Side-chain replacements in a nanobody modelled against an archaeal HIT family protein

A phenylalanine near the N terminus of the target, a HIT family protein from Euryarchaeota, sits in a hydrophobic patch bordered by loops and charged residues. The binder is a 116-residue nanobody, numbered sequentially along its chain. All structures and outcomes are computed, not measured: each effect comes from comparing predicted interfaces.

Target sequence: MSCIFCRIVDGDLPSRTVYESSEALAFLDANPLTKGHTLVVPKDHYETVGDLPPEAAGAVFEAVSAVTPRVEAAVDADATTVAVNNGEAAGQEVPHTHVHVVPRFEGDGNGPIHRLFSARPSLSDAELDDIAAAIRDVEV

Starting nanobody: QVQLVESGGGLVQPGGRLRLSCAASGFTHPILLMQWYRQSPGTERELVAAIILLLDMTDYGDSVKGRFTISRDNAKTTVYLEMNSLKPEDTATYYCSALAYDTDYWGRGTQVTVSS

Initially, the binder's CDR2 lies against target I4, F5 and the L13–R16 loop. CDR1 and CDR3 reach target E88 and E93 on one side and the N-terminal residues on the other. Each variant is compared with the reference, the best design so far.

(1) P30V, L32V and D104S together are computed to be unfavorable. In CDR1, V30 adds a backbone hydrogen bond to target E93, but the shorter V32 only grazes target I4 and V94. In CDR3, S104 loses the aspartate's hydrogen bond to target S2 and salt bridge with R7. Packing on target L13, P14 and S15 also thins. The losses probably outweigh the gains, and the starting design remains the reference.

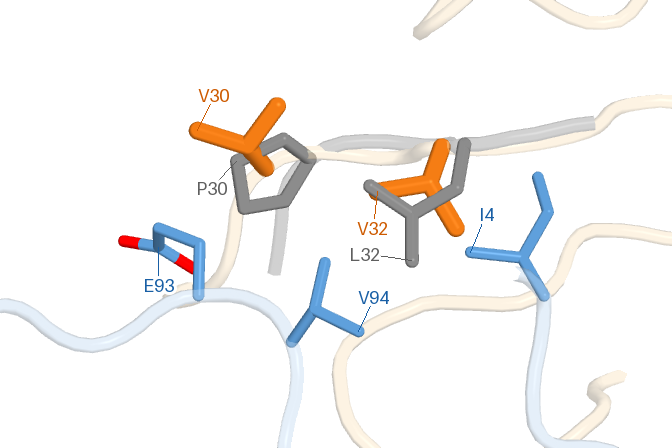
Binder L32V and P30V near target I4, E93 and V94, with old side chains gray, new ones orange and target residues blue. Here and below, any dashes link polar atoms that lie close in one sampled model; the text goes by what most predictions agree on, which may be fewer bonds.

(2) The variant with H29R, D59H and D104Y outperforms the reference in silico. R29 in CDR1 forms a salt bridge with target E88, where histidine offered a hydrogen bond and packing. H59 in CDR2 stays on target P14 and hydrogen bonds to the D12 backbone. Y104 gives up the salt bridge but hydrogen bonds to target R7 and the S2 backbone, and it packs on M1, now joined by binder Y37 and W106. Charge pairing and burial of the methionine may both contribute. All three replacements are carried forward.

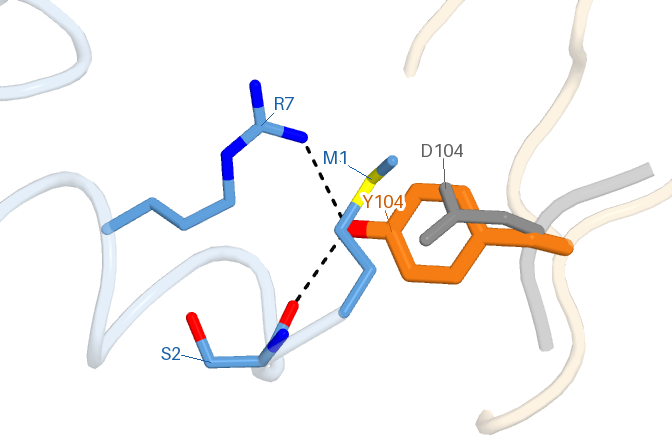
Binder D104Y beside target M1, S2 and R7.

(3) Combining L54G, L55I and L99R is expected to reduce affinity sharply. No reliable complex is predicted, so only the old contacts can inform. L54 in CDR2 and L99 in CDR3 both rest on target I4, with L54 also covering F5, while L55 lies against I8, S15 and F27. Removing one side chain and putting a charge beside this nonpolar patch plausibly undermines it.

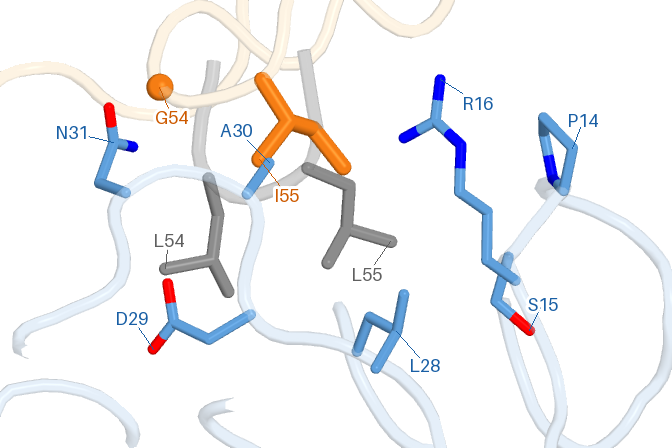
Binder L55I and L54G, overlaid on the earlier design's pose, with target P14–R16 and L28–N31.

(4) With R29G, L54I and Y101G, the nanobody underperforms heavily in silico. Its placement on the target becomes uncertain. The glycines remove the side chains that pair with target E88 and, from CDR3, cover E88, E93 and P95. Isoleucine branches closer to the backbone than leucine and may fit target I4 and F5 less well, but its effect is not isolated.

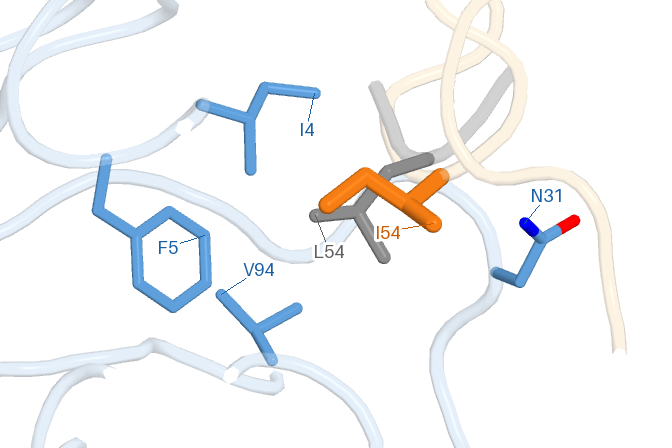
Binder L54I among target I4, F5, N31 and V94.

(5) L55A, L99F and A100S are jointly computed to be favorable. A55 sheds the leucine's packing on target I8, S15 and F27 but keeps the backbone hydrogen bond to R16. The larger F99 extends from target I4 to C3, while position 100 makes no persistent contact before or after. Binder D102 gains target P95, and binder L32 loses V94. Broader aromatic packing could explain the gain, as could relief of crowding at 55. This variant becomes the reference.

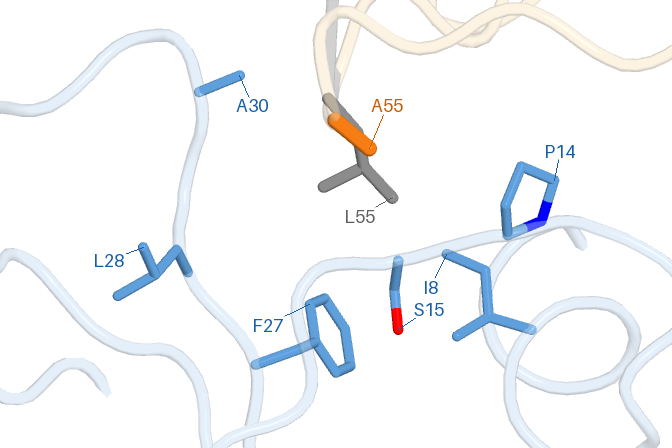
Binder L55A with target I8, P14, S15, F27, L28 and A30.

(6) A large drop in affinity is predicted for L32K, A50F and A55S. The variant has no dependable binding mode. Lysine replaces a leucine resting on target I4, and phenylalanine adds bulk at a CDR2 position that only brushes target L13. Serine makes position 55 more polar. Buried charge or crowding is a reasonable but unconfirmed explanation.

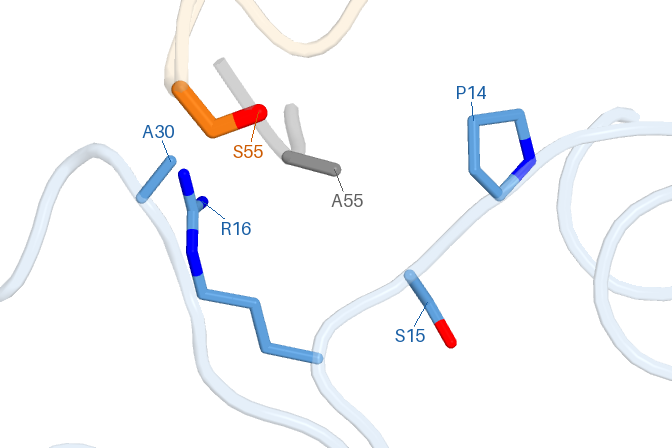
Binder A55S, overlaid on the earlier design's pose, near target P14, S15, R16 and A30.

(7) The set L53P, Y101E and Y104D is computed to be strongly unfavorable. The complex cannot be modelled with confidence. Proline lacks an amide hydrogen and restricts the CDR2 backbone where L53 hydrogen bonds to target N31. E101 brings negative charge toward target E88 and E93, a likely repulsion, and D104 removes the ring covering target M1.

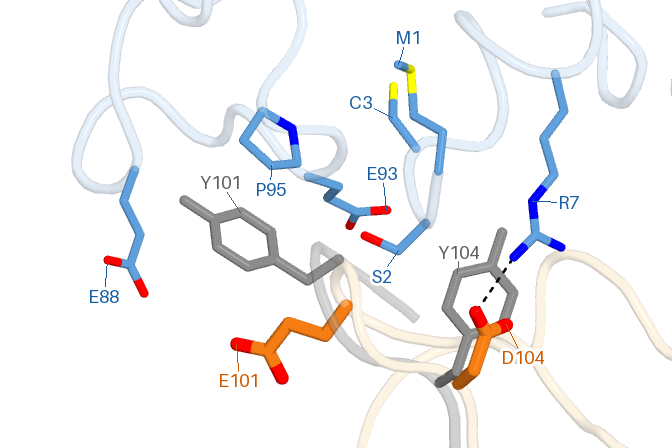
Binder Y104D and Y101E with target M1–C3, R7, E88, E93 and P95.

(8) I52V, A55V and Y104L yield a variant that underperforms in silico. V52 in CDR2 preserves the packing on target L13 and P14, and V55 adds contact with S15 and F27. L104, however, merely skims target S2, losing the tyrosine's hydrogen bonds and its packing on M1. Binder W106 also leaves M1, although F99 reaches target S2. The weakened hold on the N terminus is a likely cause.

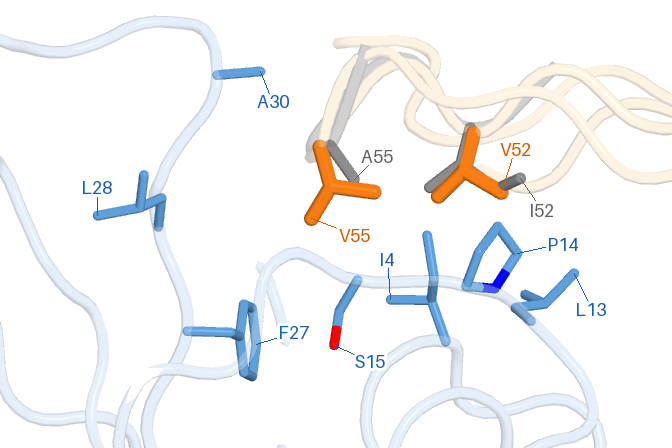
Binder A55V and I52V with target I4, L13–S15, F27, L28 and A30.

(9) Introducing L53G, A55V and D102N is expected to reduce affinity substantially. G53 retains the backbone hydrogen bond to target N31, N102 stays on P95, and V55 again reaches S15 and F27. Only the packing of binder L32 on target I4 disappears. The contacts do not account for so large a decline, though glycine may loosen CDR2.

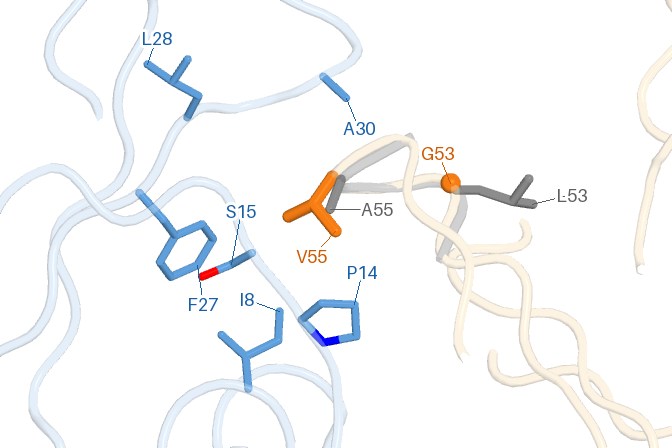
Binder A55V and L53G with target I8, P14, S15, F27, L28 and A30.

(10) The pair L54T and Y101V falls far below the reference in silico. No trustworthy arrangement of the two chains emerges. In the reference, L54 covers target I4 and F5 and shares a backbone hydrogen bond with A30, while Y101 spans E88, E93 and P95. Both new side chains are shorter and branch early, so they probably cannot fill these spaces.

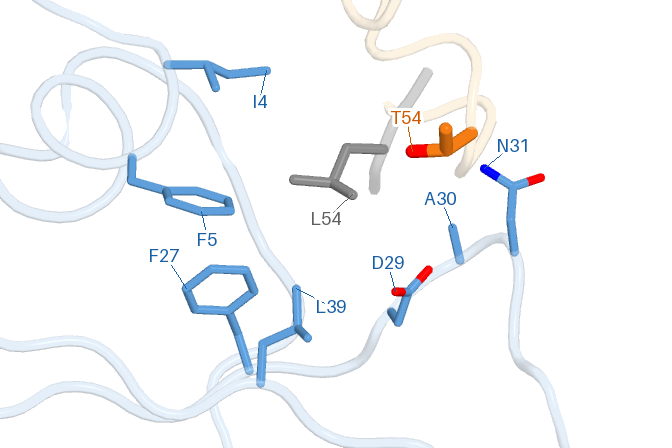
Binder L54T, overlaid on the earlier design's pose, with target I4, F5, F27, D29–N31 and L39.

(11) Q35W, H59R and Y101M prove highly unfavorable in the calculation. The docked position is again uncertain. Tryptophan displaces the CDR1 glutamine that hydrogen bonds to target R7, arginine replaces the ring lying on target P14, and flexible methionine replaces the flat tyrosine over E88, E93 and P95. Any of these could be responsible.

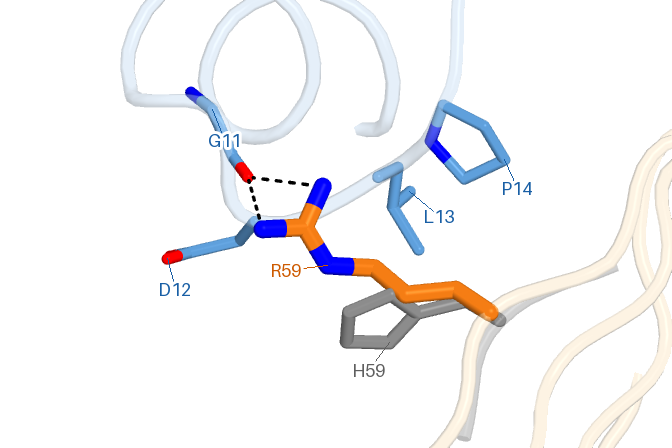
Binder H59R beside target G11–P14.

(12) For R29Y, L54V and T58V, much lower affinity is expected. Y29 offers target E88 a hydrogen bond in place of the salt bridge. V54 keeps target I4 and the backbone bond to A30 but no longer reaches F5. Position 58 in CDR2 remains at the fringe of target P14. Lost charge pairing and incomplete hydrophobic filling are the likeliest causes.

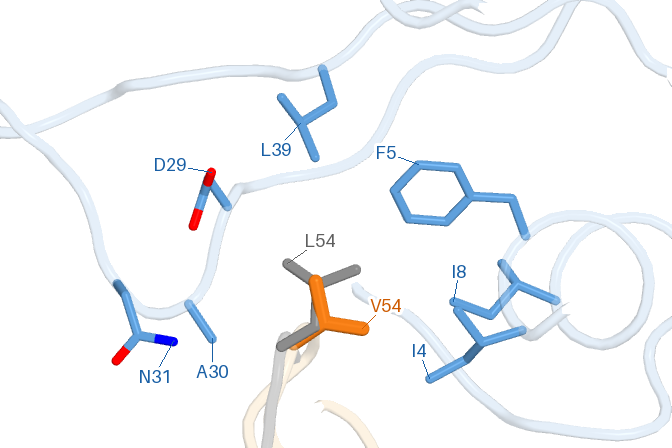
Binder L54V with target I4, F5, I8, D29–N31 and L39.

(13) The variant carrying R29K, L53F and L54Y underperforms by a wide computed margin. K29 preserves the salt bridge with target E88, and F53 the backbone bond to N31. Y54 keeps the leucine's contacts, reaches target L39 and hydrogen bonds to D29. These richer contacts leave the result unexplained, although the larger rings might strain the fit.

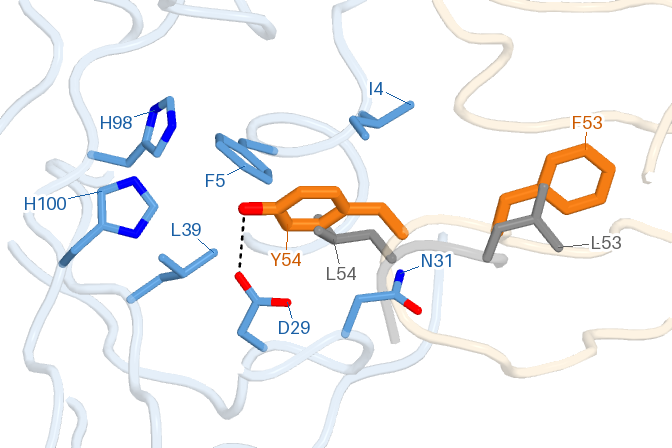
Binder L54Y and L53F with target I4, F5, D29, N31, L39, H98 and H100.

(14) R29G with H59D is computed to be very unfavorable. G29 has no lasting contact with the target, so the salt bridge with E88 is gone. D59 still packs on target P14 but returns a negative charge to the vicinity of D12. Both changes plausibly worsen the charge match.

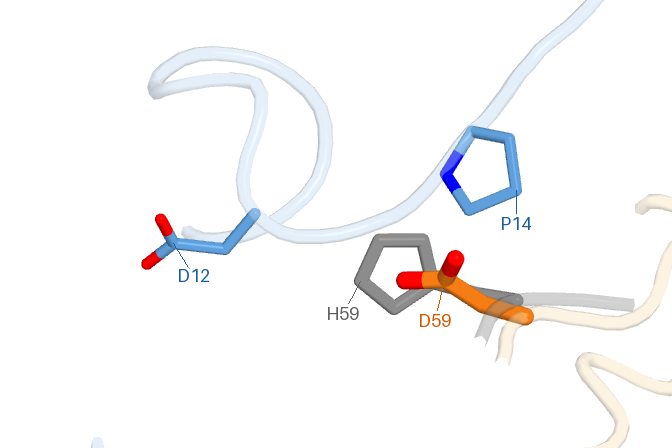
Binder H59D near target D12 and P14.

(15) L32F and I52V together are expected to enhance affinity. F32 trades the leucine's contact with target I4 for packing on E93 and V94, while V52 holds L13 and P14 as isoleucine does. The contacts point toward the aromatic ring as the source of the gain, but neither replacement is tested alone. Both enter the reference.

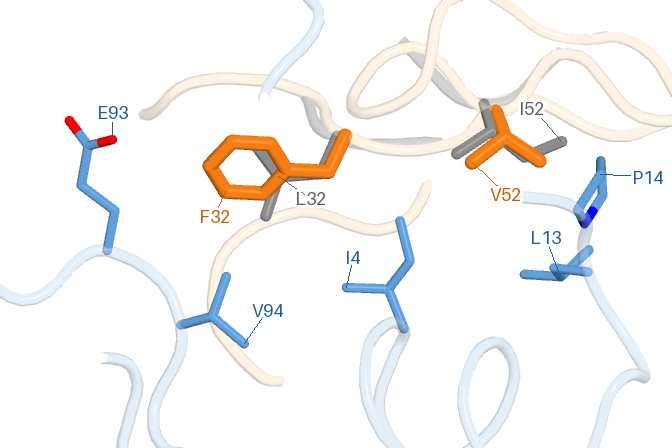
Binder I52V and L32F with target I4, L13, P14, E93 and V94.

(16) With H59D and Y101R, the design underperforms markedly in silico. D59 remains on target P14. R101 keeps packing on target E88 and P95, adds a salt bridge with E88 and hydrogen bonds to the Q92 backbone, but leaves E93. The polar gains may not compensate for losing the ring, or the aspartate near target D12 may be the liability. The reference is unchanged.

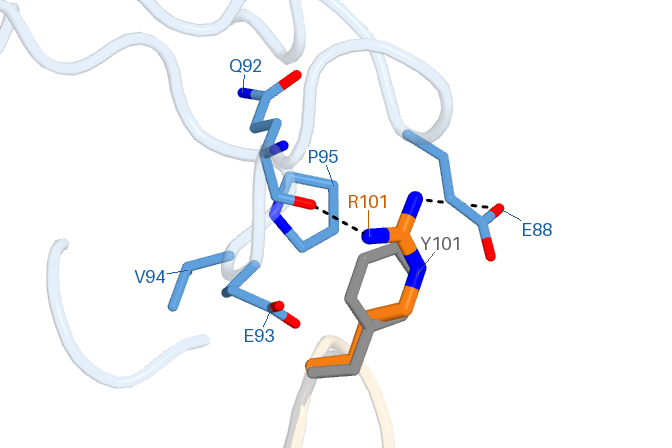
Binder Y101R with target E88 and Q92–P95.

Variant 15 is the best design overall. It has a confidently predicted interface and far outperforms the start in silico, carrying H29R, L32F, I52V, L55A, D59H, L99F, A100S and D104Y.

Final nanobody: QVQLVESGGGLVQPGGRLRLSCAASGFTRPIFLMQWYRQSPGTERELVAAIVLLADMTHYGDSVKGRFTISRDNAKTTVYLEMNSLKPEDTATYYCSAFSYDTYYWGRGTQVTVSS

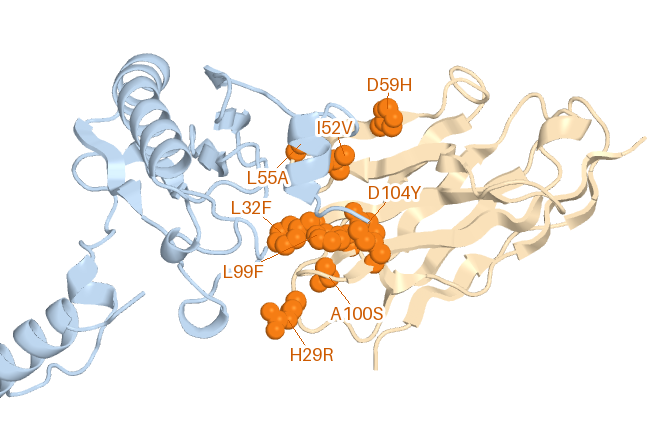
The final complex, with the target pale blue, the binder pale orange and side chains that differ from the start as orange spheres.

The predictions favor a fitted hydrophobic center with aromatic and polar support, although every variant combines replacements and single-position preferences remain inferences. At the center, binder L54 covers target I4 and F5, and F99 covers C3 and I4. Along the target's L13–R16 loop, binder L33, V52, M57 and H59 supply packing. Backbone hydrogen bonds from binder positions 53 to 55 secure CDR2, and alanine suffices at 55.

On the acidic side, the models favor binder R29 opposite target E88, with the rings of F32 and Y101 against E93–P95. At the target's N terminus, they favor binder Y104, which both packs on M1 and forms hydrogen bonds, with Q35 also engaging target R7.

Every variant that replaces binder L53, L54 or Y101 is computed to be strongly unfavorable, so these are best retained. The predictions also argue against charges at binder positions 32 and 99, aspartate at 59, and adding contacts on the assumption that more must be better.